# Shaping a nanobody against a RelE/StbE family toxin

How can one binder satisfy a surface where greasy side chains lie among charged and polar ones? This site on a bacterial mRNA interferase, a RelE/StbE family toxin from a type II toxin-antitoxin system, mixes isoleucines and methionines with lysines, glutamates and glutamines. Covering nonpolar groups is generally favorable, but polar groups stripped of water need new partners.

The target sequence is: MREVIITSSFKKDYKRLKRSARYNMDELQKVVEQLSISILPLAQKYRDHSLTGNLNYCRECHIRPDWLFIYRLDENDLVLVRTGSHSDLSNLQNG

The starting binder, a 112-residue nanobody, is: EVQLVESGGGLVQAGGSLRLSCVASGITISKRLMAWYRQPPGNERDWVATIGYTAANSADSVKGRFTVSRDNAKNTLYLQMNSLEPEDTATYYCWDFLDDIWGQGTLVTVSS

Predicted structure:
């Protein structure tokens, strides 16, 4: 069971998505709750996987096919790193 | 406007019990991910307990002694604190994930 920690980058991403009206933010809350309270793994539809490079120690899942959620999972903490479309987050993955 | 207002803090002797309330306005809390945090004097804010739609959990330091719950009819989050110890002395805050809103806090002082 984990504490949820919101980074400043995630907070900016979140506000942008909430304002756009294209995103049902309850869907993101469900995944955050599962990662903070429930035992993994996430359902296969979320396509959850590890990241590398400058996002080492992070994982990525798909809330929807073009709605990414990047997080870090420690024994005691769930750190919310970024969220958005592939286009929104393109510079993070170098490629 | 979303607001969270904590209440129920006060002075209590060690071994005693206290129930904190967090009344929400501007949102309906019934399925929201919410948490209690505390800040002991001179220290950083520590996580206490989280409640979501399907489950709840608490920090190891308060395991078995503190219980988080909510009353949807009153739009209120609760923290039931039993077997209080002087180390539980802190200002207690409630937090809402979706809007990242904090209450102003309520002070709990546990005397030995």
């Amino acid at each position: 069971m984990r504490e949820v920690i919101i980074t400043s980058s995630f907070k900016k991403d979140y506000k942008r998505l909430k304002r756009s009206a294209r995103y049902n933010m309850d869907e993101l809350q469900k995944v955050v709750e599962q990662l903070s309270i429930s035992i993994l793994p996430l359902a296969q539809k979320y396509r959850d996987h590890s990241l590398t490079g400058n996002l080492n120690y992070c994982r990525e899942c798909h809330i929807r096919p073009d709605w990414l959620f990047i997080y870090r999972l420690d024994e005691n903490d769930l750190v919310l790193v970024r969220t958005g479309s592939h286009s929104d987050l393109s510079n993070l993955q170098n490629g | 406007e979303v607001q969270l207002v904590e209440s129920g803090g006060g002075l209590v002797q060690a071994g005693g019990s206290l129930r904190l309330s967090c009344v929400a306005s501007g949102i309906t809390i019934s399925k929201r991910l919410m948490a209690w945090y505390r800040q002991p004097p001179g220290n950083e804010r520590d996580w206490v307990a989280t409640i979501g739609y399907t489950a709840a959990n608490s920090a190891d330091s308060v395991k078995g002694r503190f219980t988080v719950s909510r009353d949807n009819a009153k739009n209120t989050l609760y923290l039931q604190m039993n077997s209080l110890e002087p180390e539980d002395t802190a200002t207690y805050y409630c937090w809402d994930f979706l809007d990242d809103i904090w209450g102003q806090g309520t002070l709990v002082t546990v005397s030995s």

Numbering runs sequentially along each chain and follows no antibody scheme. Every structure and outcome here is a computed prediction, untested by experiment. Each mutant is made from the running best, initially the starting binder, and compared with it. All substitutions are in the binder, whose recognition loops are CDR1, CDR2 and CDR3.

1. What happens to predicted affinity with Thr54→Leu in CDR2, where threonine hydrogen-bonds to the target's Glu33 through both backbone and side chain? It rises sharply, and this mutant becomes the running best. Leucine keeps the backbone bond and rests against target Glu33 and Ile37, while binder Ala55 gains a backbone hydrogen bond to Glu33. Covering this part of the target helix with a nonpolar group seems worth more than the hydroxyl's bond.

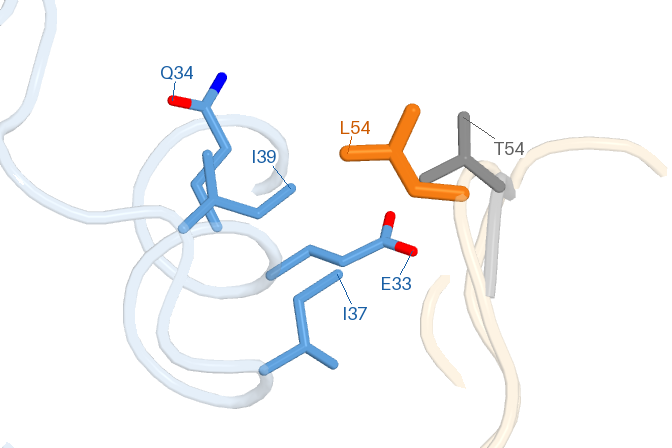
Thr54→Leu beside target Glu33, Gln34, Ile37 and Ile39, with the old side chain gray, the new one orange and target residues blue. Only one of the repeated predictions is pictured each time, with dashes for its possible hydrogen bonds; the text follows the consensus of the predictions, so the two can differ.

2. Next door, binder Ala55 has that backbone bond and leans on target Ile37. Would Ala55→Gly improve the running best? No, the prediction is a large setback. Glycine only grazes target Glu33, with both the bond and the Ile37 contact gone. In this version of the loop, the methyl group may help hold the backbone in place.

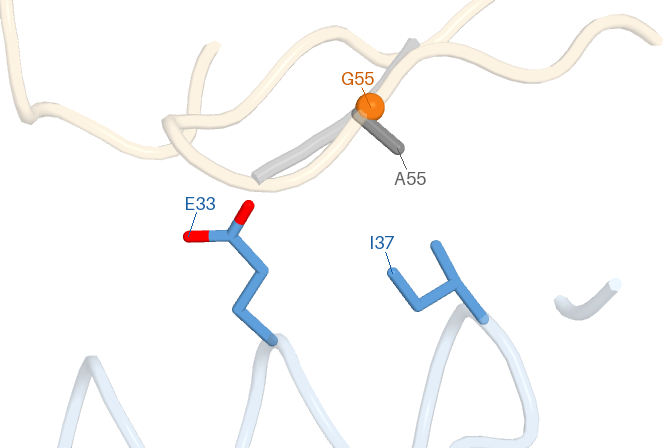
Ala55→Gly, shown with target Glu33 and Ile37.

3. In CDR3, Leu98 lies against target Met25, Asp26 and Gln29 and makes backbone hydrogen bonds to Tyr14 and Lys18. How does Leu98→Gln compare with the running best? Its predicted affinity falls short. Glutamine keeps the backbone bonds and the Met25 contact and hydrogen-bonds to Asp26, but no longer packs against Asp26 or Gln29. The polar bond apparently fails to repay the lost packing.

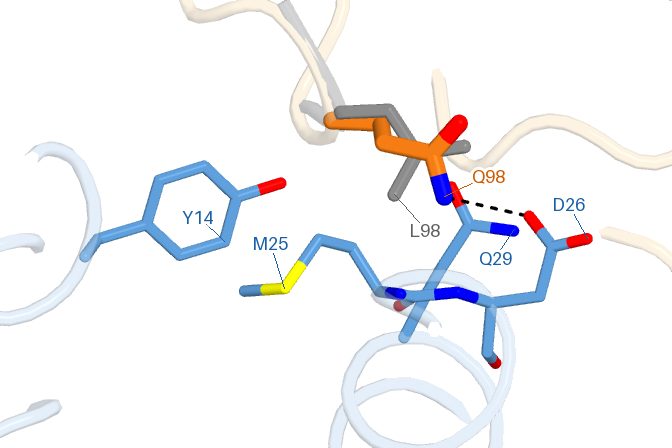
Leu98→Gln among target Tyr14, Met25, Asp26 and Gln29.

4. Tyr53 in CDR2 makes a backbone hydrogen bond to target Glu33, and Asp99 in CDR3 forms a salt bridge with target Lys18. Is Tyr53→Glu together with Asp99→Glu predicted to enhance affinity, reduce it or leave it alone? The pair enhances it in the model, and both substitutions are carried forward. Both interactions persist, while binder Lys31 loses a backbone bond to target Gln29. These contacts do not explain the gain, and neither substitution can be credited alone.

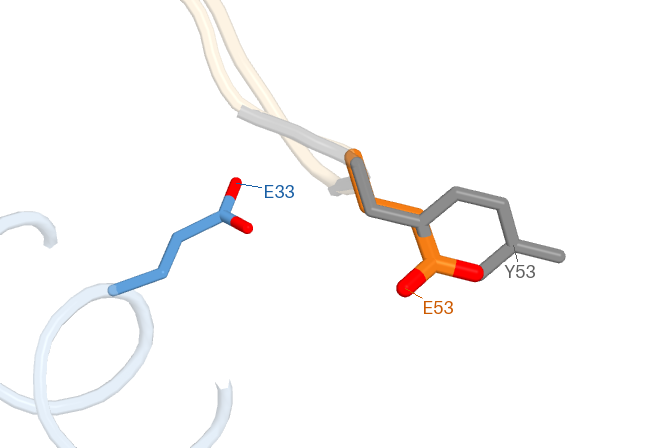
Tyr53→Glu next to target Glu33.

5. Asp100 in CDR3 forms a salt bridge with target Lys11. Is the Asp100→Asn mutant predicted to be a stronger binder? No, it is expected to bind about as well, and aspartate stays. Asparagine only brushes target Ile6 and Lys11, and binder Trp47 picks up contact with target Met1. The bridge may contribute little, as often happens when water competes for the charges.

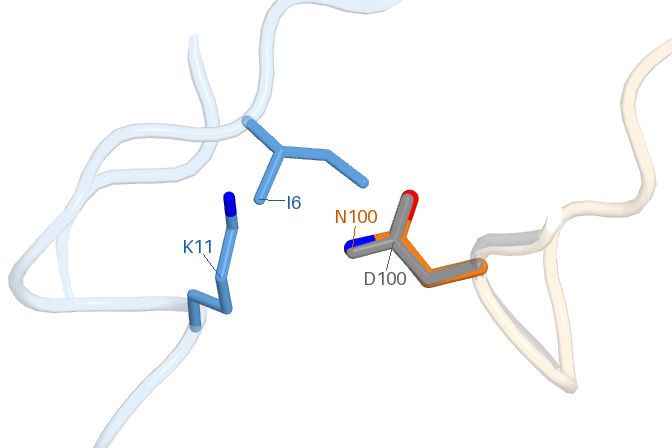
Asp100→Asn near target Ile6 and Lys11.

6. Arg32 in CDR1 scarcely reaches target Gln29, while binder Leu54 covers target Glu33 and Ile37. What happens to modelled affinity when Arg32→Leu and Leu54→Asn arrive together? It falls steeply. Leu32 remains at the margin, and Asn54 loses the packing and the backbone bond. Binder Tyr37 and Ala55 also lose hydrogen bonds to target Glu3 and Glu33, respectively, and binder Leu98 comes off Gln29. Losing Leu54 is a plausible cause, though the two substitutions cannot be separated.

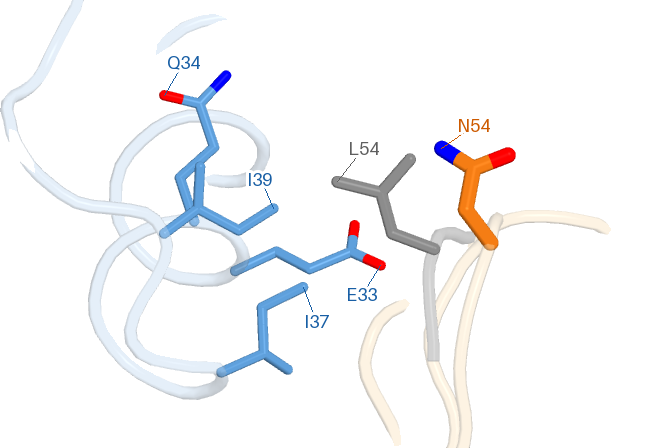
Leu54→Asn with target Glu33, Gln34, Ile37 and Ile39.

7. Binder Glu99 pairs its charge with target Lys18. Would adopting Glu99→Tyr be an improvement? No, it is a predicted setback. Tyrosine makes only glancing contact with the lysine, and the salt bridge disappears. The negative charge seems to matter more here than at binder position 100.

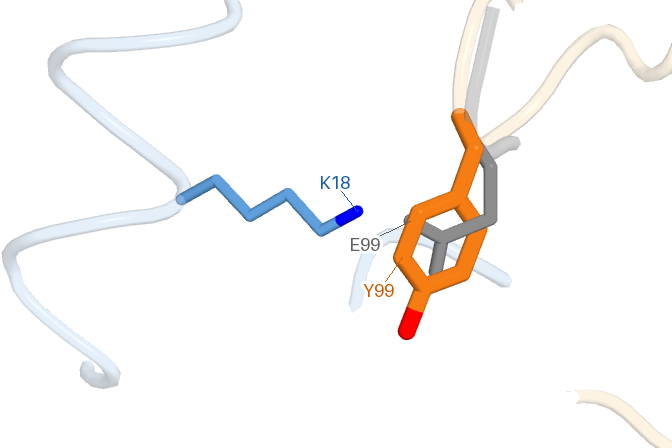
Glu99→Tyr beside target Lys18.

8. Binder Glu99 and Asp100 bridge to target Lys18 and Lys11, respectively. How does a mutant with Glu99→Gln and Asp100→Trp measure up to the running best? Its computed affinity falls far short. Gln99 hydrogen-bonds to Lys18, and Trp100 spreads over target Ile6, Phe10, Lys11 and Tyr14. Its CDR3 neighbors gain some packing, but binder Phe97 leaves target Ile6 and binder Tyr37 leaves target Glu3. The lost charges, displacement by the bulky ring, or both could be responsible.

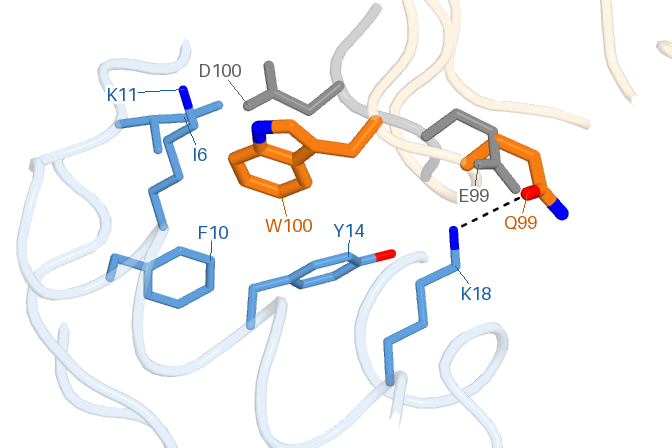
Asp100→Trp and Glu99→Gln with target Ile6, Phe10, Lys11, Tyr14 and Lys18.

9. Binder Ala55 touches target Ile37 and has a backbone bond to Glu33, while binder Glu99 pairs with target Lys18. Should Ala55→Asn with Glu99→Trp be classed as helpful, harmful or neutral? Harmful, with a large drop in predicted affinity. Asparagine preserves alanine's contacts, and tryptophan lies against Lys18 without a salt bridge. The missing charge would fit the result for Tyr99, but a cost from asparagine cannot be excluded.

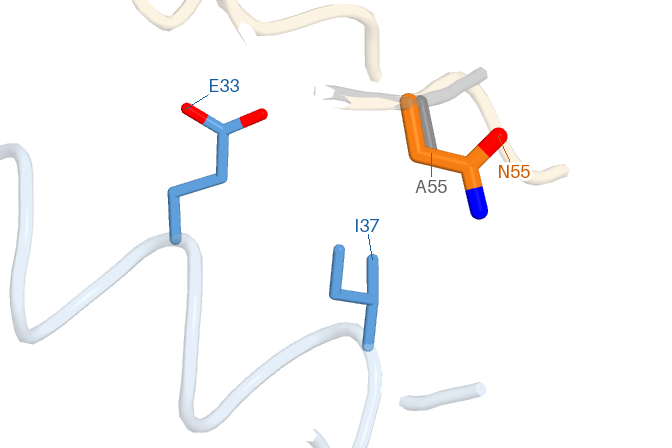
Ala55→Asn alongside target Glu33 and Ile37.

10. Binder Leu54 nestles against target Glu33 and Ile37. Is Leu54→Phe expected to give a stronger binder? No, the prediction is a weaker one. Phenylalanine keeps the backbone bond to Glu33 but loses the packing, and binder Glu53 ends up near the like charge of Glu33. Being nonpolar is apparently not enough, and leucine's branched shape probably fits better than a flat ring.

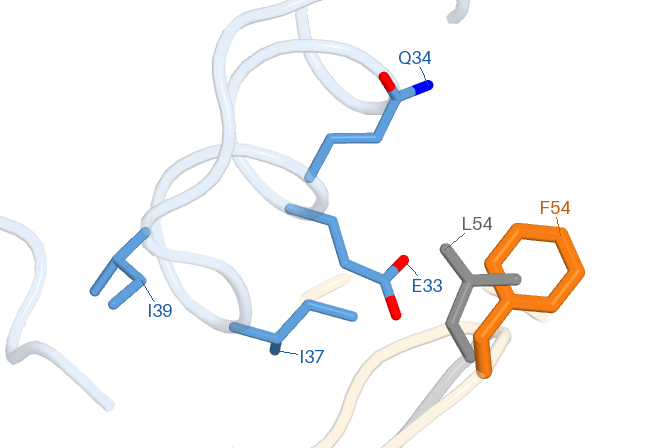
Leu54→Phe near target Glu33, Gln34, Ile37 and Ile39.

11. Asn57 in CDR2 rests on target Met1. What does Asn57→Gly do to predicted affinity? It rises, and this mutant becomes the running best. Glycine hardly contacts Met1, but Trp47 in the binder's framework now packs against it. Removing the polar side chain may let methionine settle against a greasier partner, although the same contact appears with Asp100→Asn without a gain.

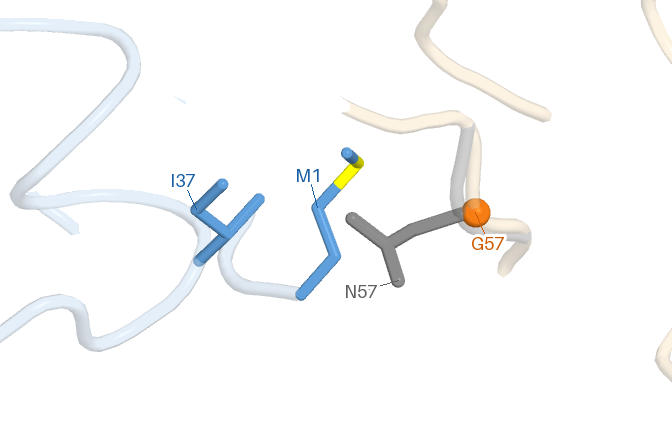
Asn57→Gly with target Met1 and Ile37.

12. Binder Ala55 still has its backbone bond to target Glu33 and its contact with Ile37. Would Ala55→Gly improve this running best? No, it is predicted to be a lateral change, and alanine stays. Glycine loses Ile37 but this time keeps the backbone bond, which may explain the contrast with the second mutant. The binder has since acquired Glu53, Gly57 and Glu99, so a substitution's cost can depend on its background.

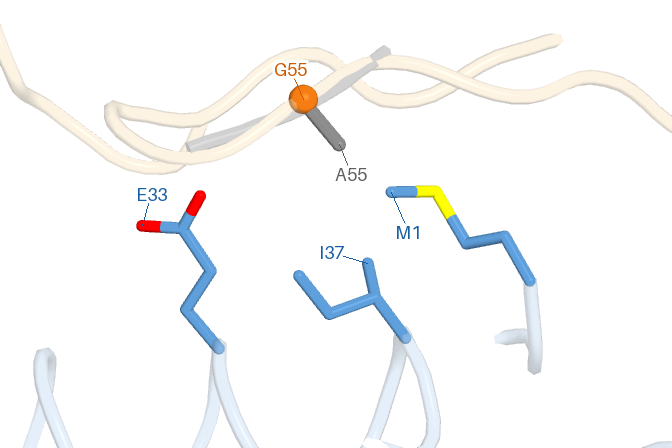
Ala55→Gly amid target Met1, Glu33 and Ile37.

13. Binder Leu98 covers target Met25, Asp26 and Gln29, with backbone bonds to Tyr14 and Lys18. How does Leu98→Phe compare with the running best? It matches closely in predicted affinity and is not kept. The ring retains the packing and extends it to Lys18, while binder Leu33 and Phe97 gain contact with target Val32 and Tyr14, respectively. The backbone bond to Lys18 goes, as does the bridge from binder Asp100 to target Lys11, so gains and losses may cancel.

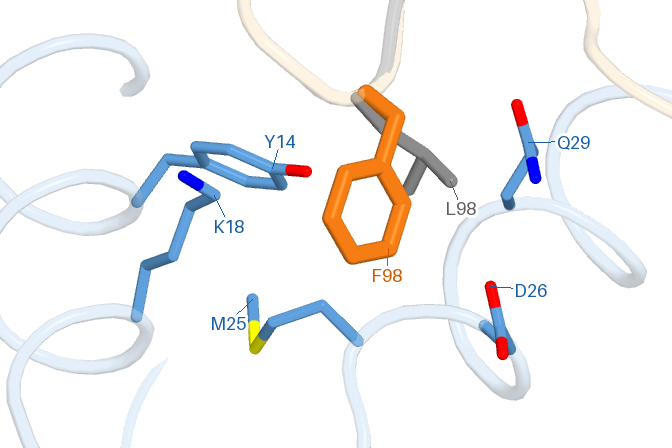
Leu98→Phe among target Tyr14, Lys18, Met25, Asp26 and Gln29.

14. Gly52 in CDR2 only skims target Glu33. Would you predict Gly52→Ser to be affinity-enhancing, affinity-reducing or neutral? It is computed to be neutral, and glycine stays. Serine presses against Glu33, and binder residues 53 to 55 lose their backbone bonds to it, with binder Glu53 close to its like charge. Compensation may come from binder Leu54 reaching target Gln34 and binder Lys31 regaining its backbone bond to target Gln29.

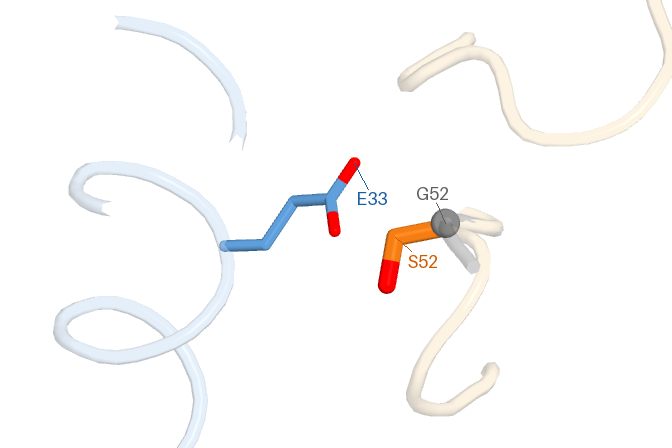
Gly52→Ser next to target Glu33.

15. Return to binder Leu98, on its patch of target Met25, Asp26 and Gln29. Is Leu98→Tyr modelled as a stronger binder? No, it is predicted to bind about as well, so leucine remains. Tyrosine lies against target Lys18, Met25 and Asp26 and keeps the backbone bond to Tyr14, but gives up the Lys18 bond and the Gln29 packing. Binder Leu33 and Phe97 gain the same contacts as with phenylalanine. This position seems to accept a ring without rewarding it.

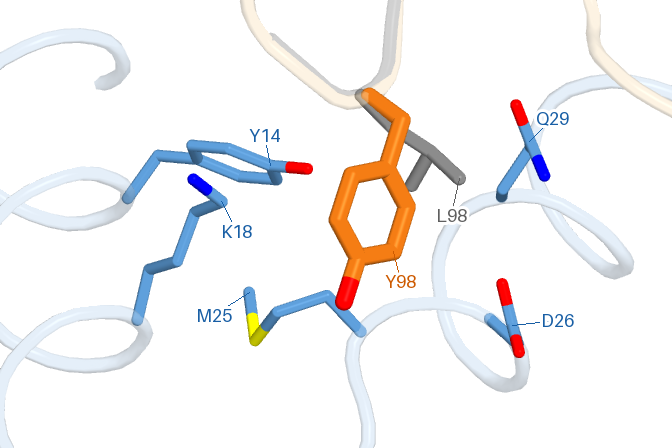
Leu98→Tyr with target Tyr14, Lys18, Met25, Asp26 and Gln29.

16. Leu33 in CDR1 makes a backbone hydrogen bond to target Gln29 and sits against target Gln29 and Glu33. What happens to predicted affinity with Leu33→Pro? It falls sharply. The mutant cannot be placed reliably on the target, so its contacts are unknown. Proline lacks a backbone NH and restricts the chain's shape, so it may break the bond or distort the loop.

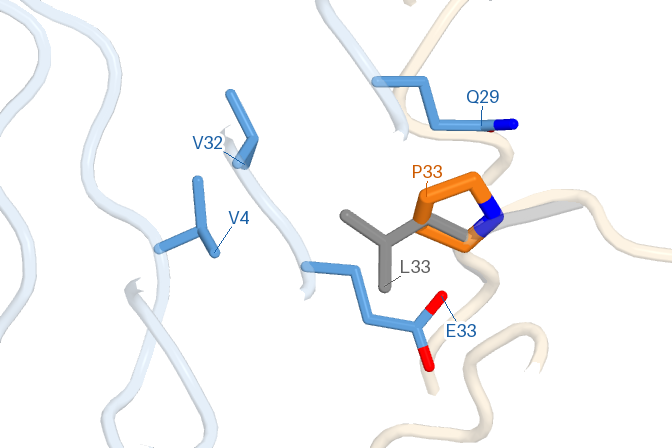
Leu33→Pro, laid onto the earlier design's pose, with target Val4, Gln29, Val32 and Glu33.

17. Binder Gly52 has just a faint contact with target Glu33. Would switching to Gly52→Val improve the design? No, the prediction is a sideways step, and it is not adopted. Valine covers target Glu33 and Ile37, but binder Leu54 loses its packing on both. Binder Ala55 also loses its backbone bond, and binder Glu53 sits near the charge of Glu33. One nonpolar side chain appears simply to take over another's job.

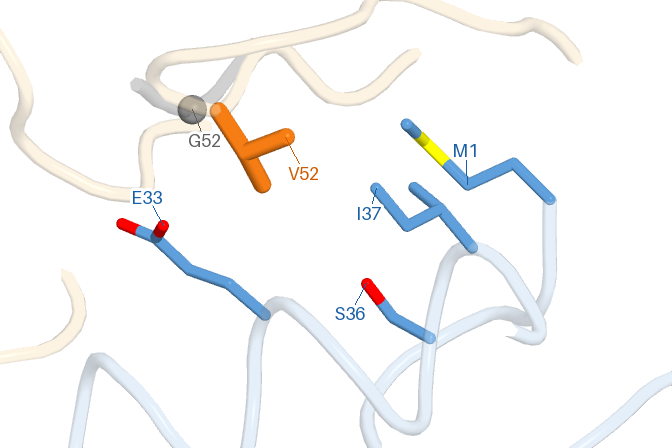
Gly52→Val near target Met1, Glu33, Ser36 and Ile37.

18. Gly52→Lys puts a positive charge where the binder's glycine grazes target Glu33. How does this mutant compare with the running best? Its predicted affinity falls far short. Lysine lies along target Glu33 and Ile37 without forming a salt bridge. Binder Glu53 and Leu54 lose their backbone bonds to Glu33, and Leu54 stops packing against it. Serine and valine also disrupt bonds here at no net cost, so lysine's length or unpaired charge is the likelier problem.

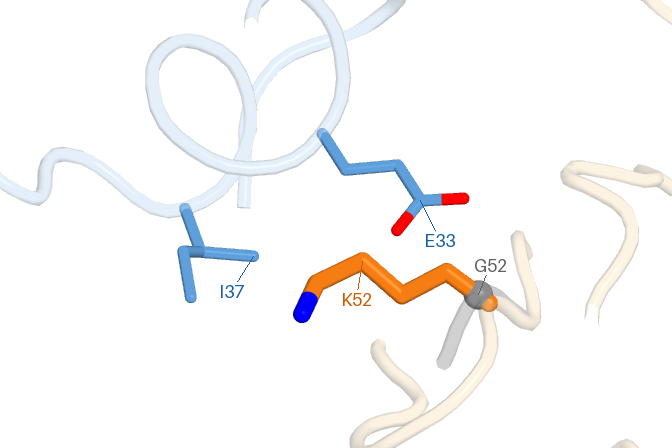
Gly52→Lys beside target Glu33 and Ile37.

The best design overall is the eleventh mutant, which carries Tyr53→Glu, Thr54→Leu, Asn57→Gly and Asp99→Glu. It is predicted to be far better than the starting binder, and its interface is modelled with confidence.

Its sequence is: EVQLVESGGGLVQAGGSLRLSCVASGITISKRLMAWYRQPPGNERDWVATIGELAAGSADSVKGRFTVSRDNAKNTLYLQMNSLEPEDTATYYCWDFLEDIWGQGTLVTVSS

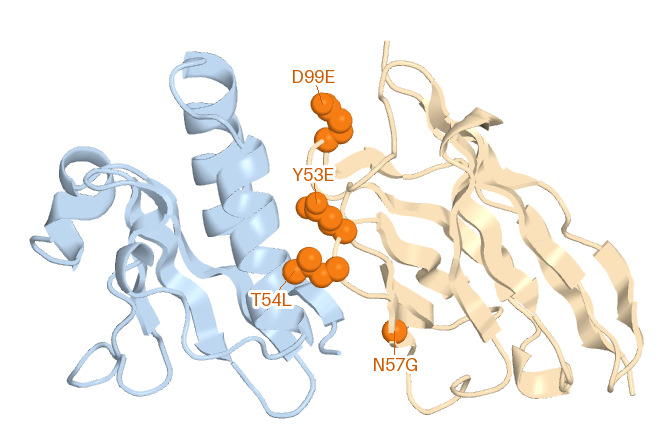
The whole final complex, with the target pale blue, the binder pale orange and the side chains that differ from the start as orange spheres.

What, then, does this target want from a binder? In CDR2, the predictions favor a branched, nonpolar leucine at 54 over target Glu33 and Ile37, supported by backbone bonds from binder residues 53 to 55. They prefer glycine to asparagine at 57. Alanine is the safer choice at 55, since glycine's effect depends on the background. Position 52 tolerates glycine, serine or valine, and Glu53 is supported only in combination with Glu99.

In CDR3, the predictions favor leucine or an aromatic ring at 98, against target Met25, and an acid at 99, facing target Lys18. The charge at binder position 100 appears dispensable. Elsewhere, binder Leu33 holds target Gln29, binder Phe97 covers target Ile6, Gln29, Val32 and Leu80, and binder Trp95 adds to the cover of Ile6. Binder Tyr37, Trp47 and Thr50 meet the target around Met1 and Glu3. Of these supporting residues only Leu33 is varied, so the importance of the others is inferred from contacts alone.

The predictions argue against proline at 33, lysine at 52, phenylalanine at 54, glutamine at 98 and removing the acid at 99. They also give no reason to add bulk that merely displaces a neighbor from a contact it already makes.